Mutating a nanobody against a bacterial plasmid stabilization protein

Target sequence: MTFKDVYILKDAVNDLEDGKIFYDQQELGVGDYFWDSVLADMESLMIHAGIHKKSNALHQMLAKRFPYVIYYEIKNDIVYVVAVLPMRRNPVWIIKKLEERS

Starting nanobody: QVQLVESGGGSVQAGGSLRLSCAASGVTGRIVEMGWFRQAPGKQREFVAAITWGPGFAYYADSVKGRFTITRDNAKNTMYLQMDSLKPEDTAVYYCNALIYESEYDYDDYWGQGTQVTVSS

Modelled complex:
């Protein structure tokens, strides 16, 4: 409603694929549930983008059902999802990933 | 204030079983995932198992797959670890962990004080 669109950048799509593979390796079919759940969280950014905390020039939205953080930026009323990363990763690793995508 | 209280640790012979419990109290936010970690003397803390709180999806370290089972009871804010076919290398202090959303914008992880598991040959 507030924003023109939500685009998921290639690196963030790859992050979703990695998460899908991880959960499917635990139990087949869970990866699809992960994917659909996080996509639904991202769709909320059409209305709620900009309200989430910001660090290192990116906003951070907490995924509702899975321990993941959705990193995004706003340019010209368009939301760009830059990364979707697990909470249990080493913080240094996360910072490096985000810096590679800036 | 969030407190995680482990129970069920103890000593067993190799091949035996134990059941650990972890009850979360004082939670004002929302639990998104709980898990078990362990630390043997002189070693780094290592992941054992975790379960997502809403959906209930479990995952395990390779070293325990097929022997350990994690479950949760959302109504009691309690998770369980059934440990079967125990080996001496499972000897460690087992720690409960919870990832909790404190608000829509912030989360933190919490740790129990640990419970000793000793498996003798």
């Amino acid at each position: 409603m507030t924003f023109k669109d939500v685009y998921i950048l290639k690196d963030a799509v790859n992050d979703l694929e990695d998460g899908k593979i991880f959960y499917d390796q635990q139990e087949l079919g869970v990866g699809d549930y992960f994917w659909d759940s996080v996509l639904a969280d991202m769709e909320s950014l059409m209305i709620h983008a900009g309200i989430h905390k910001k660090s290192n020039a990116l906003h951070q939205m907490l995924a509702k059902r899975f321990p993941y953080v959705i990193y995004y930026e706003i340019k010209n009323d368009i939301v760009y999802v830059v990364a979707v990363l697990p909470m249990r990763r080493n913080p240094v690793w996360i910072i490096k990933k985000l810096e590679e995508r800036s | 204030q969030v407190q995680l209280v482990e129970s069920g640790g103890g000593s067993v012979q190799a091949g035996g079983s134990l059941r650990l419990s972890c009850a979360a109290s004082g939670v004002t936010g929302r639990i998104v995932e709980m898990g078990w970690f362990r630390q043997a003397p002189g070693k780094q803390r290592e992941f054992v198992a975790a379960i997502t709180w809403g959906p209930g999806f479990a995952y395990y370290a390779d070293s325990v797959k097929g022997r350990f089972t994690i479950t949760r009871d959302n109504a009691k804010n309690t998770m369980y670890l059934q440990m079967d076919s125990l080996k001496p290398e499972d000897t460690a202090v087992y720690y409960c962990n919870a990832l909790i959303y404190e608000s829509e914008y912030d989360y933190d992880d919490y740790w129990g004080q640990g419970t000793q598991v000793t498996v003798s040959s």

Residues are numbered sequentially along each chain, without an antibody numbering scheme. None of these binders has been made or tested, and all structures and binding effects are computed.

The site combines a helical face of the target (F22, Y23, Q26, V30, Y33), a loop bearing I51, H52 and K53, the stretch from Q60 to V69, and a loop bearing M87 and R88. At the start, the binder's CDR2 lies against the helical face and F66, CDR1 meets K64, F66, P67 and R88, and CDR3 runs from R88 past L62 to K53. Each round mutates the incumbent, the best design so far, and is judged against it.

1. With V32→L/G54→R, predicted affinity falls far below the incumbent's. In CDR1, the longer leucine trades valine's contacts with target F66 and P67 for L62 and R65. In CDR2, the new arginine sits near target R65, and binder R30 also ends up near that positive charge, losing its hydrogen bond to the K64 backbone. Repulsion is a plausible cost, though the leucine may contribute.

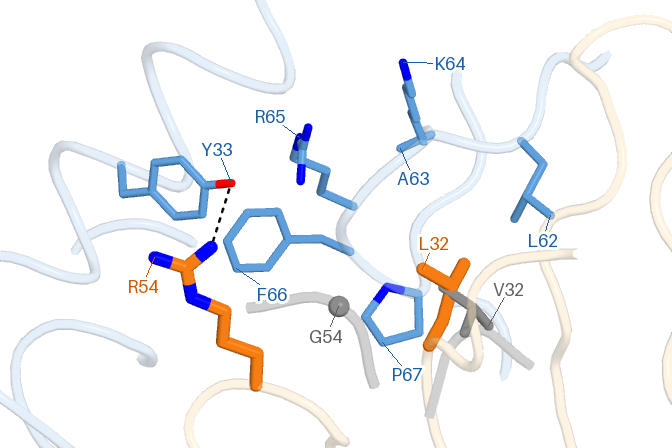
V32→L/G54→R near target L62 and R65 to P67, with old side chains gray, new ones orange and target residues blue. The close-ups each come from a single predicted structure, whose polar contacts are dashed; the text goes by what most predictions agree on, which may be fewer bonds.

2. The modelled grip of F57→L/Y59→L/S103→D/Y107→G loosens greatly, and no reliable pose emerges. In the incumbent, CDR2's F57 covers target V30, Y33 and F66, and Y59 rests against F22 and Q26. In CDR3, Y107 lies across L62 and M87, while S103 only grazes L62. Replacing these rings with smaller residues probably strips away too much nonpolar surface.

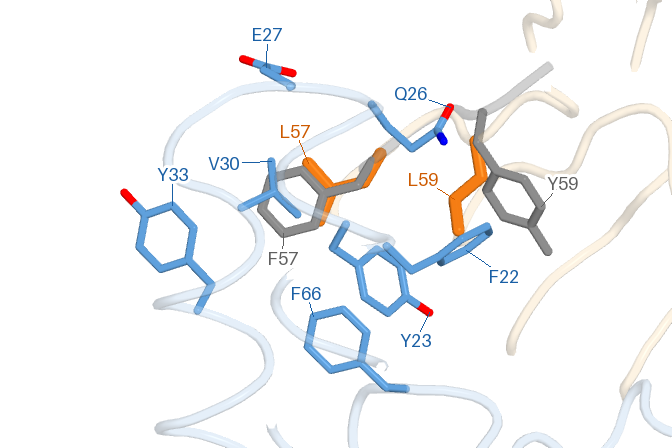
F57→L/Y59→L beside target F22, Y23, Q26, V30, Y33 and F66.

3. The R30→K/G54→Q/L99→R/Y105→N variant is predicted to bind much less tightly, again without a dependable pose. Binder R30 had bonded to the target's K64 backbone, G54 had skirted R65, and CDR3's Y105 had leaned against I51 and H52. My suspicion falls on position 99, also in CDR3, where a positive charge replaces a leucine nestled against target M87 and R88, but nothing isolates it.

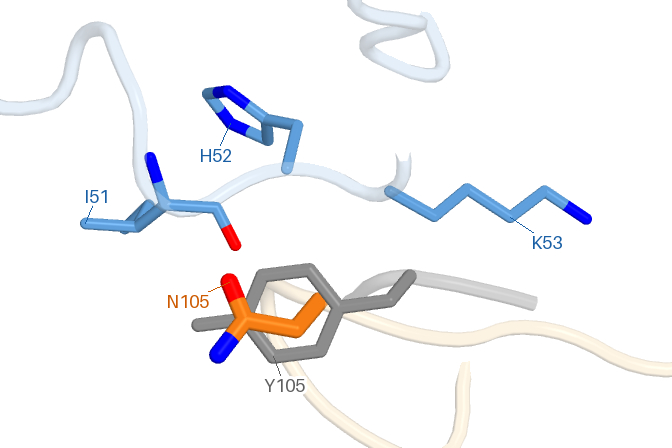
Y105→N beside target I51, H52 and K53.

4. For N97→S/D106→Y, the prediction is severely impaired binding. Both are polar contacts in CDR3. Asparagine hydrogen-bonds to target R88, which the shorter serine hardly reaches. Aspartate forms a salt bridge with target K53, whereas tyrosine finds no lasting partner. The target's basic side chains seem to need acceptors of suitable reach or charge.

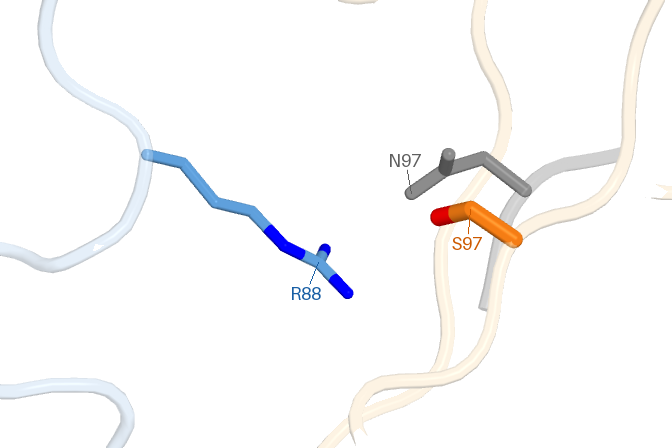
N97→S beside target R88.

5. With P55→L/Y101→L/S103→W/Y107→V, the binder is expected to hold the target far less firmly, and cannot be placed with confidence. CDR2's P55 had touched target Y33. CDR3's Y101 had fitted against L62, A63 and M87 while hydrogen-bonding to the backbone of A63 and F66, which a leucine side chain cannot do. Shrinking Y107 over the same patch and adding a bulky tryptophan at 103 could each matter as well.

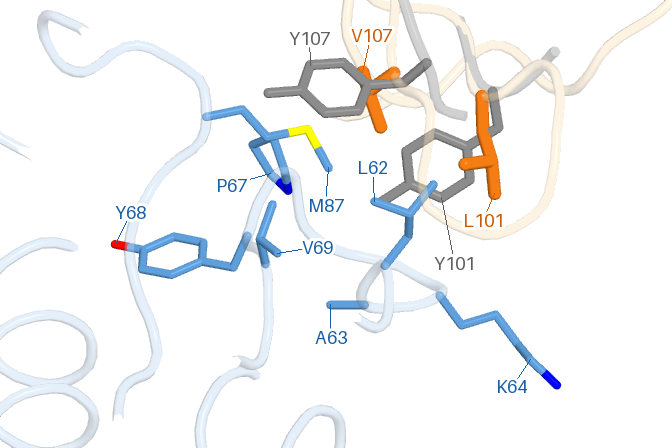
Y101→L/Y107→V, laid onto the earlier design's pose, near target L62, A63, V69 and M87.

6. E33→S/T52→S/F57→I/Y105→I lowers predicted affinity sharply and leaves the pose uncertain. Serine cannot replace the salt bridge from CDR1's E33 to target R88. The other mutations trim T52 against target F66 and remove the rings that met the helical face and I51/H52. The damage cannot be apportioned among them.

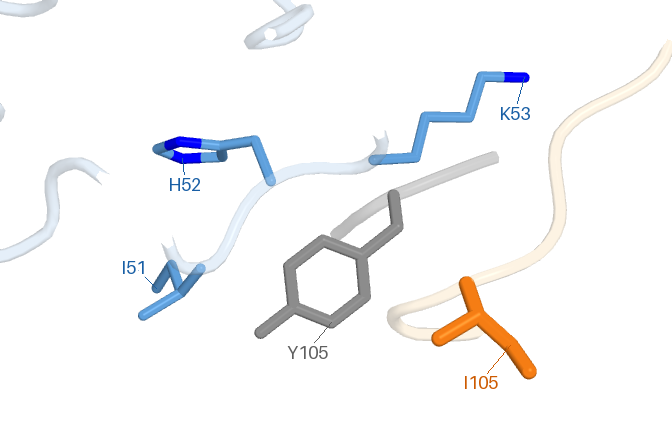
Y105→I, laid onto the earlier design's pose, beside target I51, H52 and K53.

7. The computed grip of E33→D/D106→N loosens, though less drastically than in the preceding rounds. Aspartate at 33 keeps the contact with target P67 and the salt bridge to R88, but neutral N106 lets go of K53. Binder L99 also shifts from R88 to L62, and Y101 loses A63. As in round 4, removing the charge at 106 accompanies a loss, although the shorter acid at 33 may share the blame.

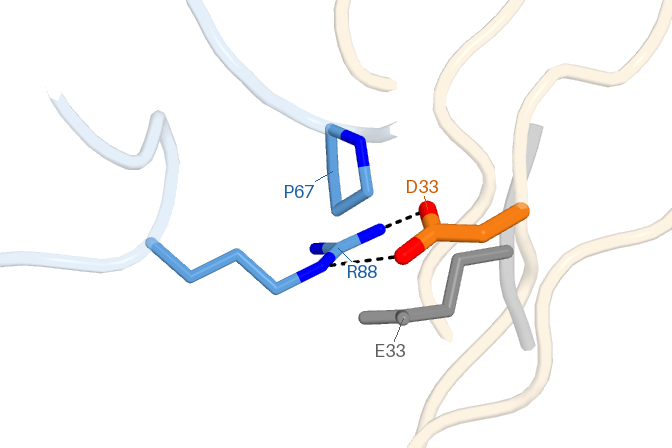
E33→D beside target P67 and R88.

8. The L99→I/Y105→D variant is predicted to bind more tightly and becomes the incumbent. Isoleucine keeps leucine's contacts with target M87 and R88. The visible change is at 105, where aspartate gives up I51, stays against H52 and engages K53 through hydrogen bonds involving the backbone. Binder E104 gains a main-chain hydrogen bond with L62, and V32 reaches R65. A small acid plausibly seats CDR3 closer to this basic loop, though the two mutations are not tried separately.

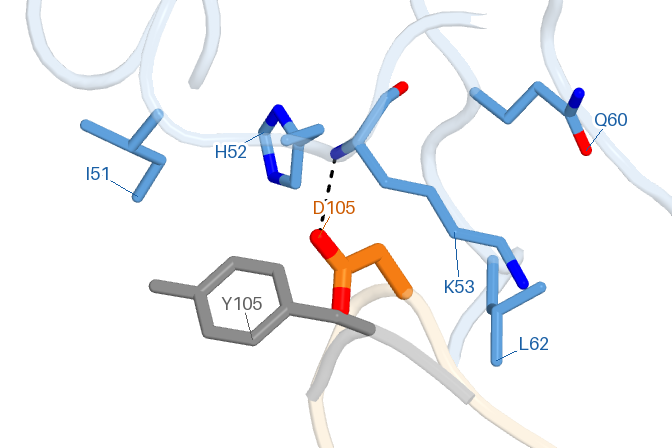
Y105→D among target I51, H52, K53, Q60 and L62.

9. For R30→D/P55→F/E104→I, the model gives heavily impaired binding. D30 loses arginine's hydrogen bond to the target's K64 backbone, and F55 keeps Y33 but loses proline's contact with R65. In CDR3, I104 settles against H48 and I51 and bonds to H52 through its backbone, but the main-chain link to L62 goes. Binder F57 also leaves F66, and Y101 leaves A63. The new nonpolar contacts apparently do not repay these losses.

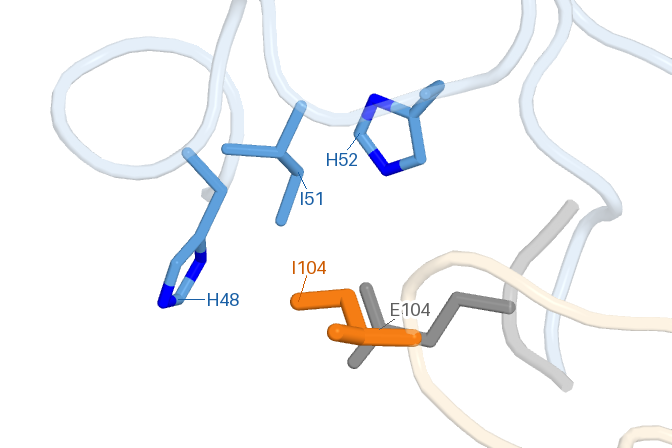
E104→I beside target H48, I51 and H52.

10. With V32→A/P55→V/D109→E, the modelled hold is much weaker. A32 no longer reaches target R65 or F66, and V55 retains only Y33. CDR2 shifts, with T52 leaving F66 and F57 moving from Y33 toward Y23, Q26 and E27. In CDR3, E109 gains a salt bridge to R88 where aspartate had no steady partner, but framework F37 loses its contact with that arginine. Reduced cover over F66 may outweigh the new ion pair.

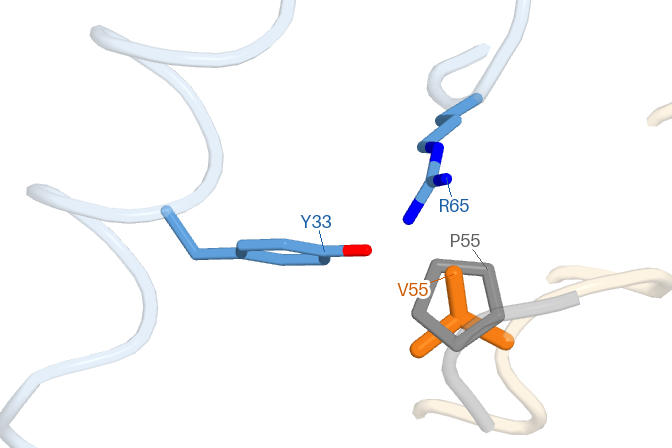
P55→V beside target Y33 and R65.

11. V32→Y/E104→V/Y107→M brings a steep drop in predicted affinity, with no trustworthy pose. Tyrosine may be too large for the space valine occupies against target R65 and F66. The variant also replaces E104, which bonded to H52 and L62, and swaps the ring over L62 and M87 for a flexible methionine, so the cause remains open.

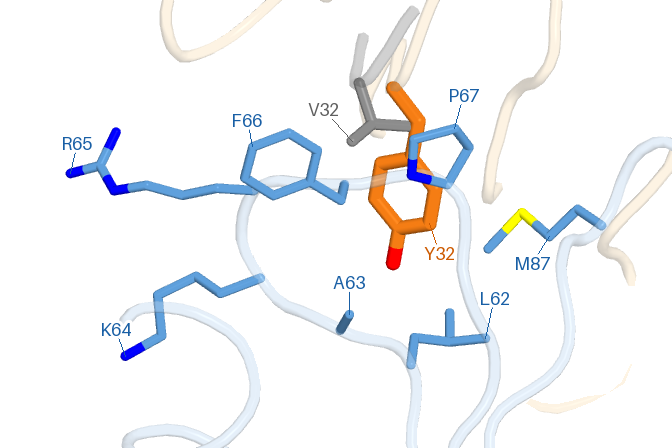
V32→Y beside target L62, R65, F66, P67 and M87.

12. The predicted grip of T52→I/P55→I/Y101→E tightens, and this variant takes over as incumbent. I52 extends threonine's contact with target F66 to Y23 and P67, while I55 keeps Y33 and trades R65 for F66. Binder F57 moves off Y33 onto Y23 and Q26, and V32 leaves R65 and F66 for M87. E101 retains only L62, giving up the tyrosine's other contacts and its hydrogen bonds. I infer that better filling of the aromatic patch carries the gain, but the glutamate could be either a help or a tolerated cost.

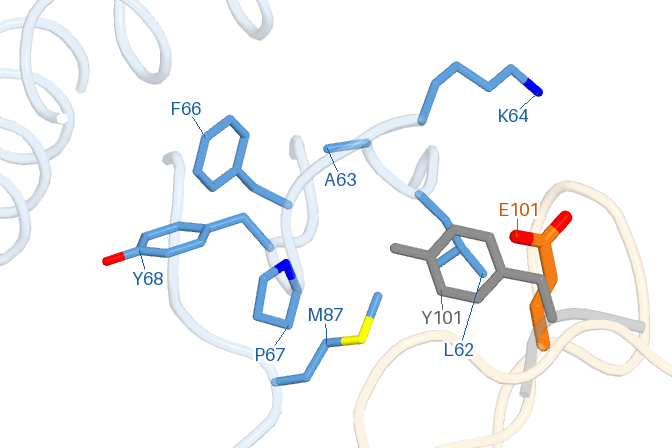
Y101→E near target L62, A63, K64, F66 and M87.

13. The I52→F/I55→Y/I99→F/D106→Q variant is expected to bind far less tightly, and its placement is unresolved. Rings replace the isoleucines that fit against target Y23, Y33, F66 and P67 and against M87 and R88, so crowding is likely. Glutamine also removes the charge that paired with K53.

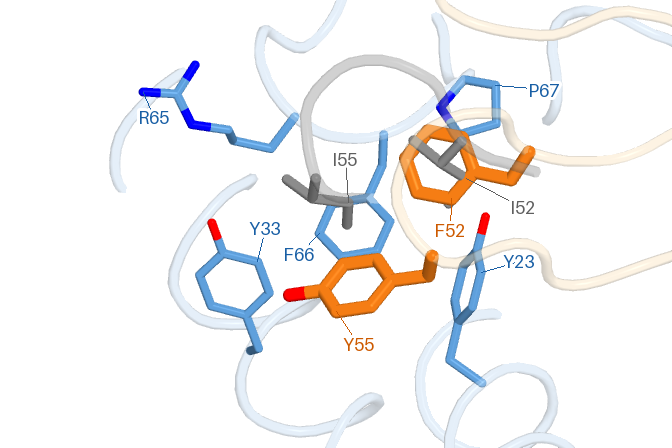
I52→F/I55→Y beside target Y23, Y33, R65, F66 and P67.

14. For D105→S/D108→S, computed binding is essentially unaltered, and the incumbent stays. S105 preserves aspartate's contacts with target H52 and K53 and its hydrogen bonds to K53 and Q60, adding one to the Q60 backbone. Position 108 in CDR3 has no steady partner either way. This refines round 8, suggesting that small size and hydrogen bonding matter more at 105 than charge.

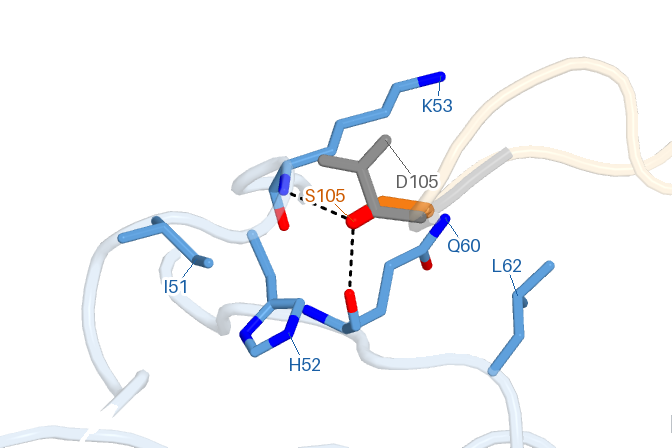
D105→S among target H52, K53 and Q60.

15. With I55→P/D105→Y, the binder is predicted to hold much less firmly. Both mutations restore starting residues. Proline keeps target Y33 but loses F66, and tyrosine regains I51 but forfeits the hydrogen bonds to K53 and Q60. This supports the readings of rounds 8 and 12 without showing which reversal costs more.

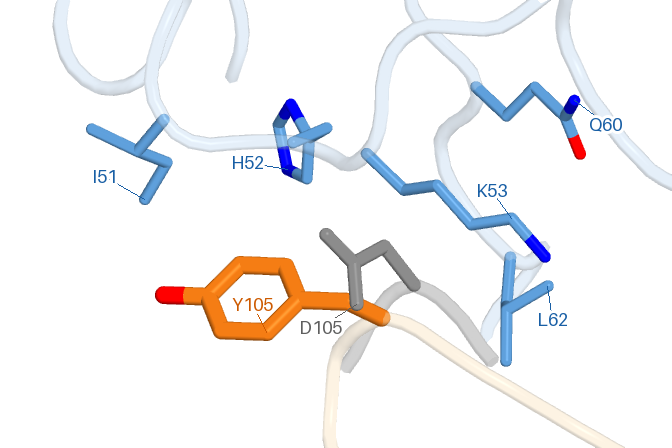
D105→Y among target I51, H52, K53 and Q60.

16. V32→A/S103→T/E104→D/D109→Q raises predicted affinity, and all four mutations are kept. A32 only brushes target P67 and M87, where valine sat snugly. T103 loses serine's faint touch on L62, D104 grazes K53 instead of I51, H52 and L62, and previously unengaged position 109 just reaches M87 and R88. Binder E101 gains M87 while Y107 loses L62. These contacts do not explain the gain. V32→A also appeared in round 10's loss, so its effect may depend on the accompanying residues.

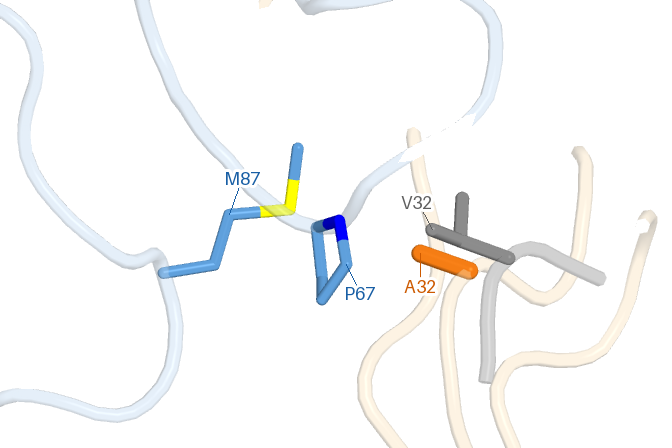
V32→A beside target P67 and M87.

The best design overall combines the mutations of rounds 8, 12 and 16. It is predicted to bind far better than the start, with a confidently modelled interface.

Final nanobody: QVQLVESGGGSVQAGGSLRLSCAASGVTGRIAEMGWFRQAPGKQREFVAAIIWGIGFAYYADSVKGRFTITRDNAKNTMYLQMDSLKPEDTAVYYCNAIIEETDDDYDQYWGQGTQVTVSS

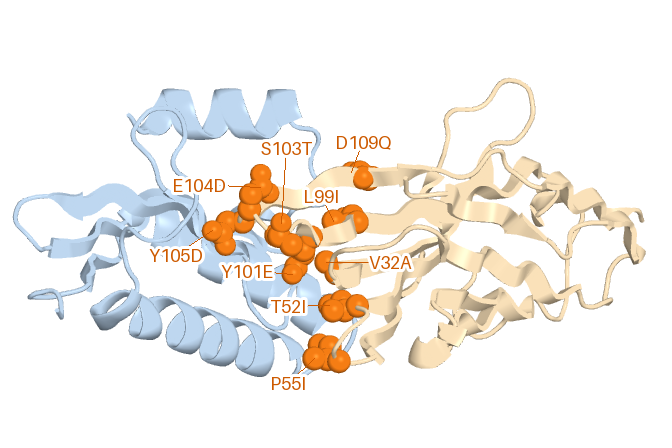
The whole final complex, with the target pale blue, the binder pale orange and side chains that differ from the start as orange spheres.

Since every round changes several residues, the preferences at single positions are inferences. The predictions favor nonpolar cover over the target's aromatic patch: isoleucines at binder positions 52 and 55 against Y23, Y33, F66 and P67, with the rings of F57 and Y59 on the adjoining helix. Around target M87 they favor an aliphatic residue at 99 and retention of Y107, while position 101 can do without its ring.

For the target's basic residues, the predictions favor an acid at 33 and asparagine at 97 facing R88, and aspartate at 106 facing K53. Position 105 does best with a small hydrogen-bonding residue, aspartate or serine, beside K53 and Q60. Binder R30 keeps its bond to the K64 backbone in the best design. The changes to avoid, as far as these predictions go, are added positive charge near target R65 or R88, enlarging position 32, aromatic bulk at 52, 55, 99 or 105, removing the rings at 57, 59 or 107, and neutralizing the acids at 33 and 106.